The binder, an antibody Fv, covers a largely helical patch on a bacterial carrier domain-containing protein, where hydrophobic side chains lie among polar and charged ones.

Target sequence: MEKDKIQACVIQSILSVKKDLSRGDIQLESSFIEDLNFDSMGLVQLAGALEKNFNRSLPISEWVQANQETGLKVSSLITFLKVHNP

Starting design: VH: EVQLVESGGGVVQPGRSLRLSCAASGFTEDEPFSHWVRQAPGKGLEWVAVILEQSSFKYYADSVKGRFTISRDNSKSTLYLQMNNLRAEDTAVYYCARTDFGGSKSSDNSSIYFEYWGQGTLVTVSS VL: QSVLTQPPSVSAAPGQKVTISCSGSSSIIGLFPFSWYQQLPGTAPKLLIYDNSKRSSGIPDRFSGSKSGTSATLGITGLQTGDEADYYCGTFDLLSLRAVFGGGTKLTVL

Backbone model:
Amino acid sequence: MEKDKIQACVIQSILSVKKDLSRGDIQLESSFIEDLNFDSMGLVQLAGALEKNFNRSLPISEWVQANQETGLKVSSLITFLKVHNP
Amino acid sequence: EVQLVESGGGVVQPGRSLRLSCAASGFTEDEPFSHWVRQAPGKGLEWVAVILEQSSFKYYADSVKGRFTISRDNSKSTLYLQMNNLRAEDTAVYYCARTDFGGSKSSDNSSIYFEYWGQGTLVTVSS
Amino acid sequence: QSVLTQPPSVSAAPGQKVTISCSGSSSIIGLFPFSWYQQLPGTAPKLLIYDNSKRSSGIPDRFSGSKSGTSATLGITGLQTGDEADYYCGTFDLLSLRAVFGGGTKLTVL
Repeated sequence: MEKDKIQACVIQSILSVKKDLSRGDIQLESSFIEDLNFDSMGLVQLAGALEKNFNRSLPISEWVQANQETGLKVSSLITFLKVHNP
Repeated sequence: EVQLVESGGGVVQPGRSLRLSCAASGFTEDEPFSHWVRQAPGKGLEWVAVILEQSSFKYYADSVKGRFTISRDNSKSTLYLQMNNLRAEDTAVYYCARTDFGGSKSSDNSSIYFEYWGQGTLVTVSS
Repeated sequence: QSVLTQPPSVSAAPGQKVTISCSGSSSIIGLFPFSWYQQLPGTAPKLLIYDNSKRSSGIPDRFSGSKSGTSATLGITGLQTGDEADYYCGTFDLLSLRAVFGGGTKLTVL
């Protein structure tokens, strides 16, 4: 998947879960939990939406482990997926 | 008043299939999330699967992914779990459970917790 | 290798108090609230506590919950023989993207 499409797919997945948000509410430095207000059920839905849109299993636990000290941010998910998109 | 009632459990051999049902009654609104949770004999609780209301979105524990399918029939207020290729490790009491969002779409401050439980249905997988 | 660790059993006399601990295995466990469930012998689990410390409807105030870091505690005061049951903590585990439960604690009232 091309890199520009990865960002669009992530944002689309976020919007599909958080229907109260608009694209303008989502910044690259937004934290999924603290800024976008994902709770546990929202994170399950996000994982499902991402796997559907990428049509494969995603190593989400590796992303969490690599980024738990710097925060779980939109930009870190995009970067992680760009590195792991064969 | 409000009830969740599981059915469809039984004794089956490994490799066979069963379909569990959970009938909901007494609820004034449909809950957006419905779950299956299981408990092996003498063991603790294990979350199995979730489905969103009026959605094809479904999510599964790794131990059952690819073998189990959760589904709903909202016209009958019934939740299903299709269990294929059953293994001895799937032996458990299976509960349906609902997350209390009150029919609200808000996820701001909620975590996963299970307010309503059925009484369970036993699945035994043995030769 | 449980994500949530509980003591296997606790006991106390009627009228006394007891606490049941629930320890998370990593710092990520502390990101989300804990819940507590009572399972009387031969019955389905019943929600006692959600969002760390909020009592479910109809639960008396002698049941309490708290969270400290990656750990949660269920407190029960004024113990009654009817409190003899298995108690489970639960939370969301971000690493596995699922609800997880502790292994359960058997409370004996002697």

All structures and outcomes here come from computational prediction, and none has been confirmed by experiment. Binder residues are labelled heavy or light and numbered sequentially along each chain, not by an antibody numbering scheme. Residues without a chain label belong to the target. Each trial is compared with the baseline, the best design up to that point.

## Trial 1: Heavy 52 and 57

In CDR-H2, heavy L52 rests against target Q45, and heavy F57 against V44, Q45 and G48. Heavy L52R with heavy F57H: keep or toss, binding-wise?

Result: Either. Predicted binding is about the same, and the baseline stays. The arginine still meets Q45, the histidine shifts to A49, and heavy Y59 picks up A47. This edge of the interface seems able to rearrange around more polar side chains.

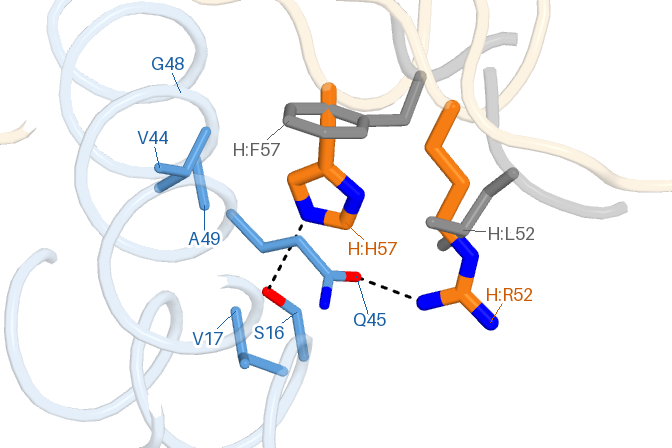
Heavy L52R and F57H near target V44, Q45, G48 and A49, with old side chains in gray, new ones in orange and target residues in blue. Each close-up shows one of several predicted models, with close polar atoms joined by dashes; the description keeps to bonds found in a majority of the models.

## Trial 2: Heavy 105 and 107

Heavy K105 and S107, in CDR-H3, have no lasting contact with the target. How do heavy K105N and S107K alter the way the binder recognises it?

Result: Predicted recognition is essentially unchanged, so the baseline stands. Neither new residue engages the target, which probably explains why moving the positive charge matters so little.

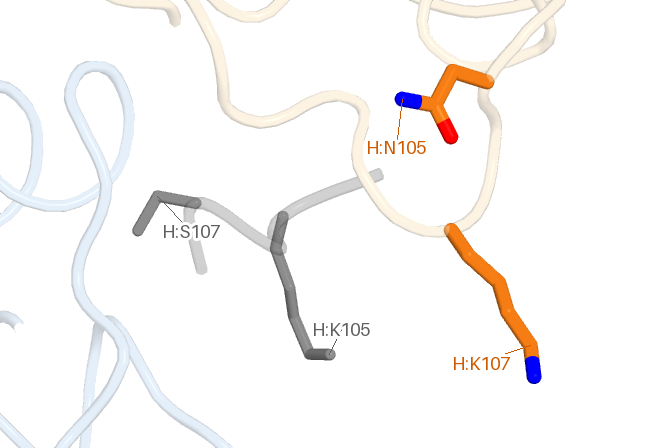
Heavy K105N and S107K, with no target residue near enough to be drawn.

## Trial 3: Heavy 112 and light 92

Heavy I112 in CDR-H3 lies against target S40 and M41, and its backbone hydrogen-bonds to S40. Light F92 in CDR-L3 touches S40, L43 and V44. Gain, loss or no change from heavy I112E with light F92S?

Result: A large predicted loss, and the pair is dropped. The model cannot place the binder reliably. Putting a charge and a small polar group against a mostly hydrophobic surface is a plausible cause, though their effects cannot be separated.

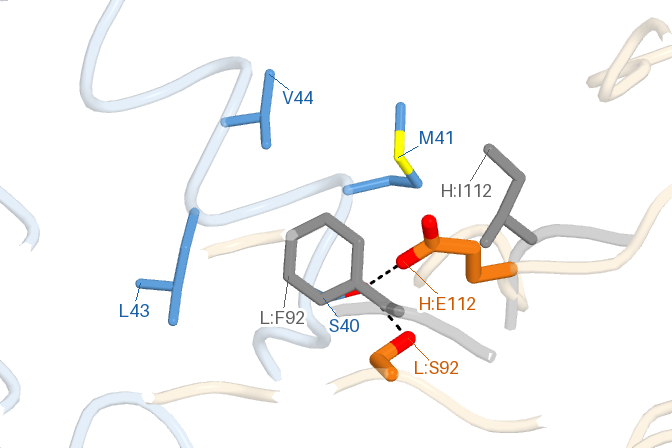
Heavy I112E and light F92S beside target S40, M41, L43 and V44.

## Trial 4: Light 97

Light L97, in CDR-L3, touches only target I60. Does light L97F compromise binding relative to the baseline?

Result: No, it is a large predicted improvement and becomes the baseline. The phenylalanine reaches L43, V44, A47, I60 and S61, although light F92 gives up L43 and light L95 gives up V64. The broad ring apparently fills a hydrophobic hollow that leucine only begins to occupy.

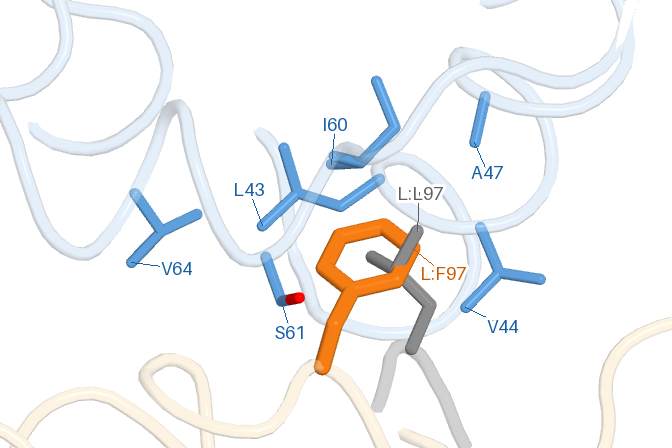
Light L97F among target L43, V44, A47, I60, S61 and V64.

## Trial 5: Heavy 110 and light 32

Heavy S110 in CDR-H3 grazes target D39, S40 and M41. Light F32 in CDR-L1 sits against I33, D39, S40 and L43. How is the thermodynamic favourability of binding affected by heavy S110T with light F32L?

Result: It goes down sharply in the prediction, and the baseline is retained. The threonine touches M41 and forms a backbone-to-backbone hydrogen bond with it. The leucine keeps I33 and D39 but no longer reaches S40 or L43, and light L94 loses V64. The missing aromatic packing is the likelier cost, though neither substitution is tested alone.

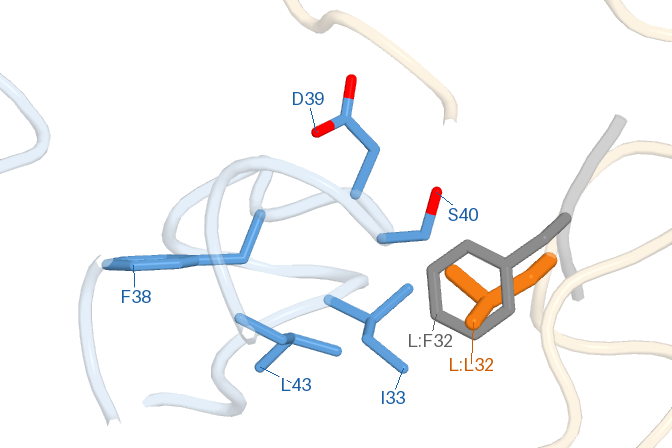
Light F32L next to target I33, F38, D39, S40 and L43.

## Trial 6: Heavy 111 and 112

Heavy S111 only brushes target D39, S40 and M41, while heavy I112 covers S40 and M41 and hydrogen-bonds to S40 through its backbone. Heavy S111N with I112S: keep or toss, binding-wise?

Result: Toss; predicted binding worsens greatly. The asparagine stays as loosely engaged as the residue it replaces. Serine at heavy 112 loses M41 and the hydrogen bond, suggesting that the bulk of isoleucine helps seat the loop.

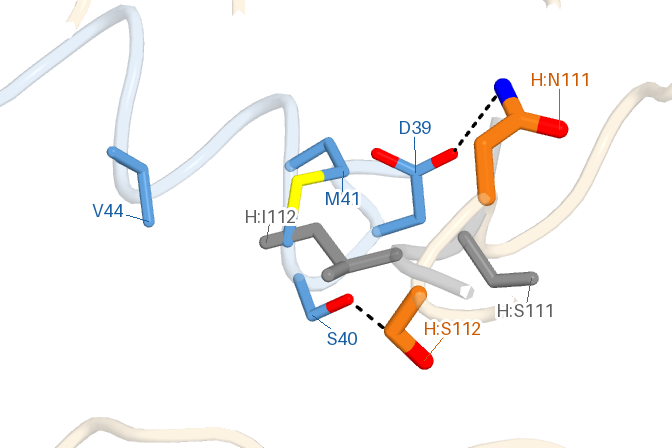
Heavy S111N and I112S by target D39, S40, M41 and V44.

## Trial 7: Heavy 110 and light 92

Heavy S110 skims target D39, S40 and M41, and light F92 now rests on S40 and V44. How does heavy S110L with light F92N alter the way the binder recognises the target?

Result: Predicted recognition worsens markedly, and both are discarded. No dependable binding arrangement emerges. Leucine may crowd the start of the target helix, or asparagine may be a poor stand-in for the ring against V44.

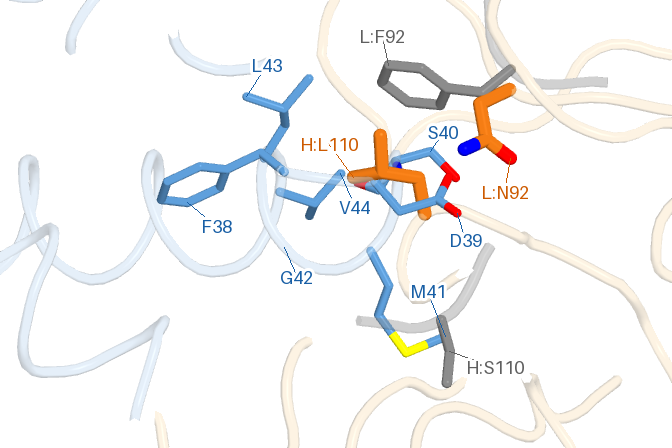
Heavy S110L and light F92N, overlaid on the baseline complex, with target F38 through V44.

## Trial 8: Heavy 52 and 111

Heavy L52 touches target Q45, and heavy S111 has only glancing contact with D39, S40 and M41. Gain, loss or no change from heavy L52M with S111D?

Result: A predicted gain, and both enter the baseline. Methionine keeps the Q45 contact. The aspartate hydrogen-bonds to S40, including its backbone, despite lying near the like-charged D39. S40 begins a helix, where exposed backbone NH groups suit a carboxylate, so these bonds may outweigh the repulsion. The methionine could also contribute.

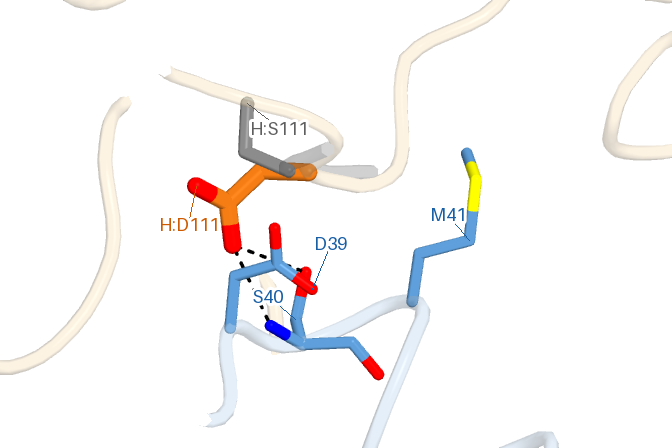
Heavy S111D beside target D39, S40 and M41.

## Trial 9: Heavy 52 and light 28

Heavy M52 lies against target Q45, while light I28 in CDR-L1 hardly reaches Q68. Does heavy M52H with light I28H compromise binding relative to the baseline?

Result: No, it is a predicted improvement, and both are carried forward. Light H28 settles against Q68, whereas heavy H52 only grazes Q45. A polar ring may suit the glutamine at this rim better than isoleucine does, but the credit cannot be assigned to either histidine alone.

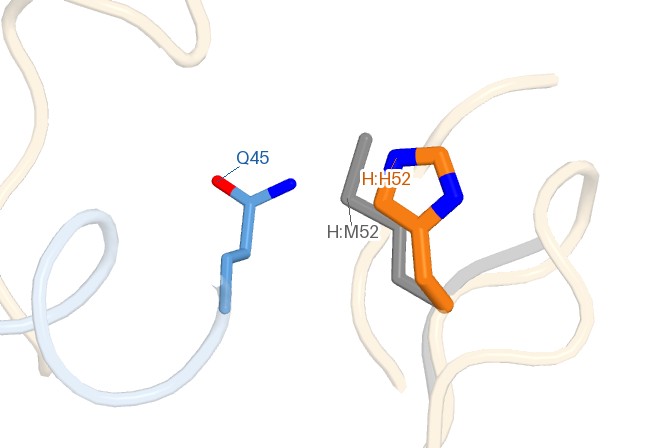
Heavy M52H near target Q45.

## Trial 10: Heavy 56 and 59

In CDR-H2, heavy S56 brushes target K52, and heavy Y59 spans V44, A47 and E51. How is the thermodynamic favourability of binding affected by heavy S56R with Y59P?

Result: It is predicted to fall steeply, so the baseline holds. The arginine hydrogen-bonds to N55, but the proline has no stable target contact. The salt bridge from framework residue heavy K65 to E51 also disappears, as does the contact of light F97 with S61. Proline probably costs both the tyrosine's packing and the local backbone shape.

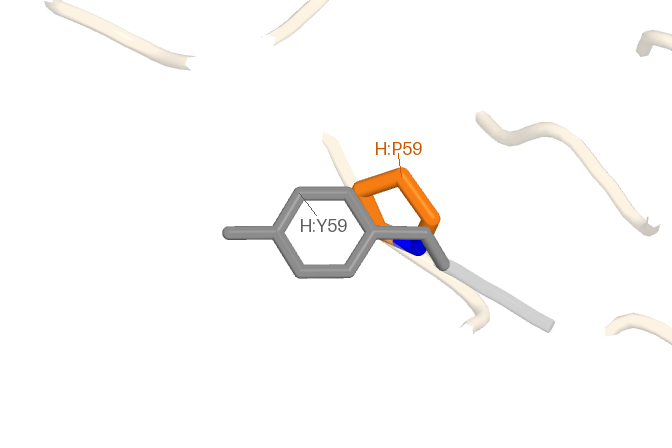
Heavy Y59P, with no target residue close enough to appear.

## Trial 11: Heavy 109 and 110

Heavy N109 makes no steady contact, and heavy S110 lightly touches target D39 through G42. Heavy N109R with S110T: keep or toss, binding-wise?

Result: Keep; predicted binding improves, and this is the new baseline. The arginine lies against D39, where its positive charge may offset the nearby acids. The threonine hydrogen-bonds to D39 and, backbone to backbone, to M41. Either could drive the gain. Since heavy S110T also appears in trial 5, light F32L now looks more likely to explain that loss.

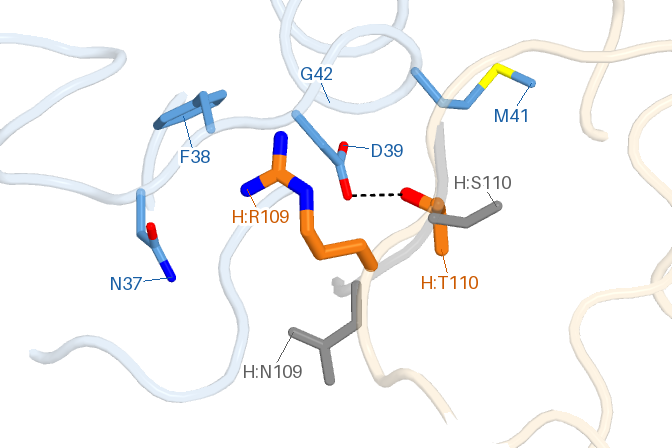
Heavy N109R and S110T near target N37, F38, D39, M41 and G42.

## Trial 12: Light 94 and 97

In CDR-L3, light L94 touches target V64 and L72, and light F97 sits among L43, V44, A47, I60 and S61. How does light L94Y with F97Y alter the way the binder recognises the target?

Result: Predicted recognition is far worse, and the pair is rejected. The binder's placement becomes uncertain. A hydroxyl at light 97 may be buried without a partner, or tyrosine may be too bulky at light 94.

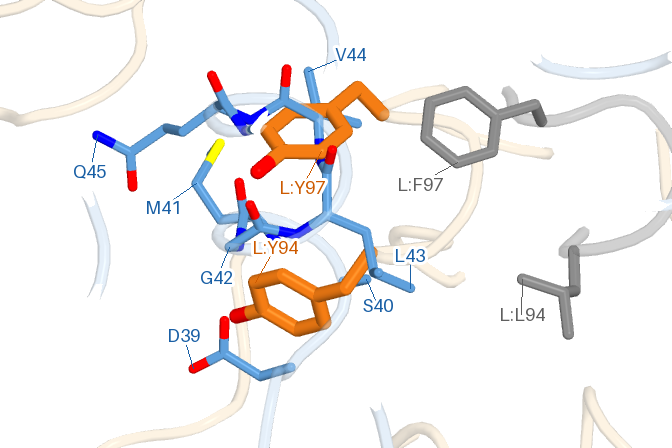
Light L94Y and F97Y, overlaid on the baseline complex, with target D39 through L46.

## Trial 13: Heavy 33

Heavy F33, in CDR-H1, presses against target M41 and Q45. Gain, loss or no change from heavy F33L?

Result: A predicted loss, so phenylalanine stays. Leucine touches V44 instead, and CDR-H2 rearranges: heavy F57 trades Q45 for A47 and E51, and heavy Y59 loses V44 and A47. The ring seems both to cover M41 and to keep its neighbours in position.

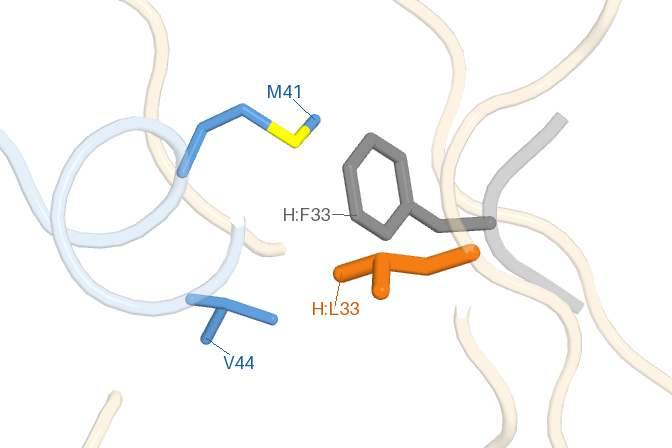
Heavy F33L with target M41 and V44.

## Trial 14: Light 94

Light L94 rests on target V64 and L72. Does light L94M compromise binding relative to the baseline?

Result: Yes, it is predicted to weaken binding, and leucine stays. Methionine keeps both partners and adds I33, so the contacts do not explain the decline. Its flexible chain may cost more to hold in place.

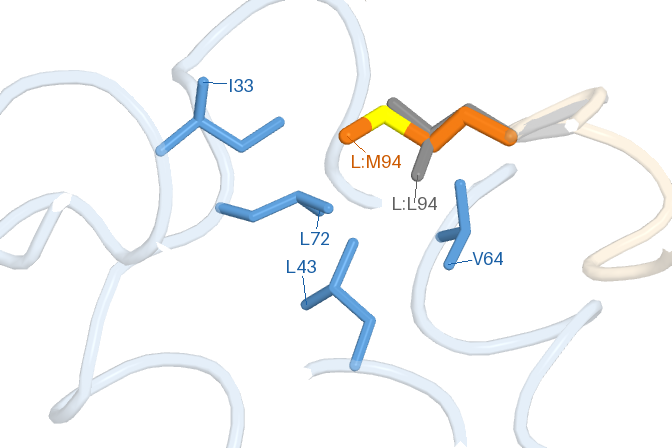
Light L94M among target I33, L43, V64 and L72.

## Trial 15: Heavy 111 and light 92

Heavy D111 hydrogen-bonds to target S40 and lies against D39, while light F92 touches S40 and V44. How is the thermodynamic favourability of binding affected by heavy D111N with light F92Y?

Result: It drops a long way in the prediction, and neither is adopted. Asparagine keeps the S40 bonds without the charge repulsion, and tyrosine keeps the old ring's partners, so these contacts offer no clear explanation. Farther away, heavy Y59 loses V44 and A47, and heavy F57 moves from Q45 to A47. The neutral amide may bond more weakly, or the added hydroxyl may nudge the binder out of position.

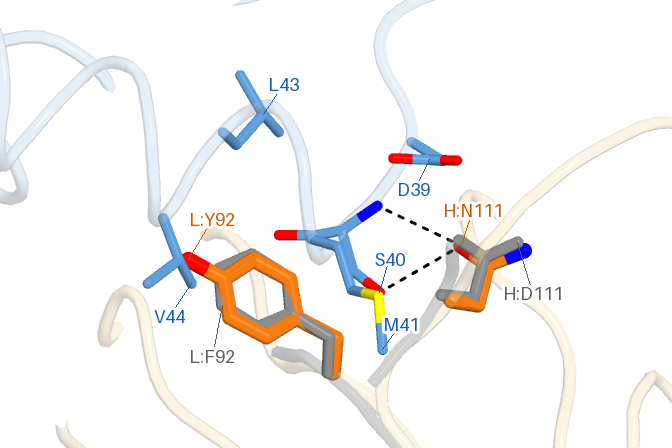
Heavy D111N and light F92Y near target D39, S40, M41, L43 and V44.

## What the target wants

The best design is the one from trial 11, predicted to bind far better than the start. It carries heavy L52H, N109R, S110T and S111D, with light I28H and L97F.

Final design: VH: EVQLVESGGGVVQPGRSLRLSCAASGFTEDEPFSHWVRQAPGKGLEWVAVIHEQSSFKYYADSVKGRFTISRDNSKSTLYLQMNNLRAEDTAVYYCARTDFGGSKSSDRTDIYFEYWGQGTLVTVSS VL: QSVLTQPPSVSAAPGQKVTISCSGSSSHIGLFPFSWYQQLPGTAPKLLIYDNSKRSSGIPDRFSGSKSGTSATLGITGLQTGDEADYYCGTFDLLSFRAVFGGGTKLTVL

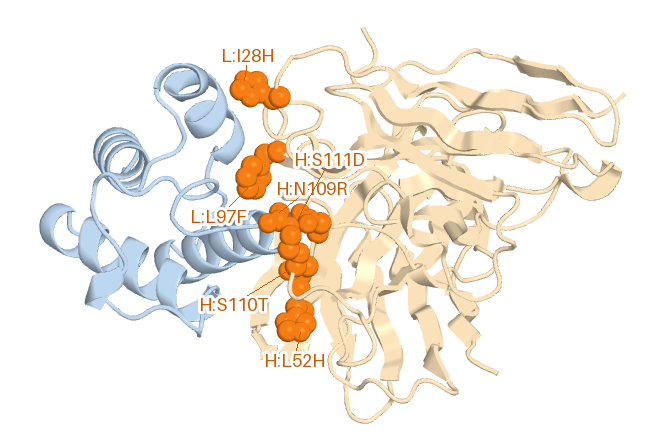
The final complex, with the target in pale blue, the binder in pale orange and side chains that differ from the start as orange spheres.

The predictions favor hydrophobic, often aromatic, cover for the target helix that begins at S40. The clearest evidence is for phenylalanine at light 97, between L43, V44, A47 and I60, and at heavy 33, over M41 and Q45. Leucine is preferred to methionine at light 94, against V64 and L72. Paired substitutions also support keeping light F32 and F92 and heavy I112 and Y59.

Around target D39, S40 and M41, the predictions favor polar partners as well: arginine at heavy 109, with threonine and aspartate at heavy 110 and 111 supplying hydrogen bonds. Histidine at light 28 appears to suit Q68. Heavy 52 tolerates varied side chains, and heavy 105 and 107 seem to matter little.

The predictions argue against shrinking the central hydrophobic residues, making them polar, or placing proline at heavy 59. Even tyrosine deserves caution at light 92 and 97, although each is tried only alongside another substitution.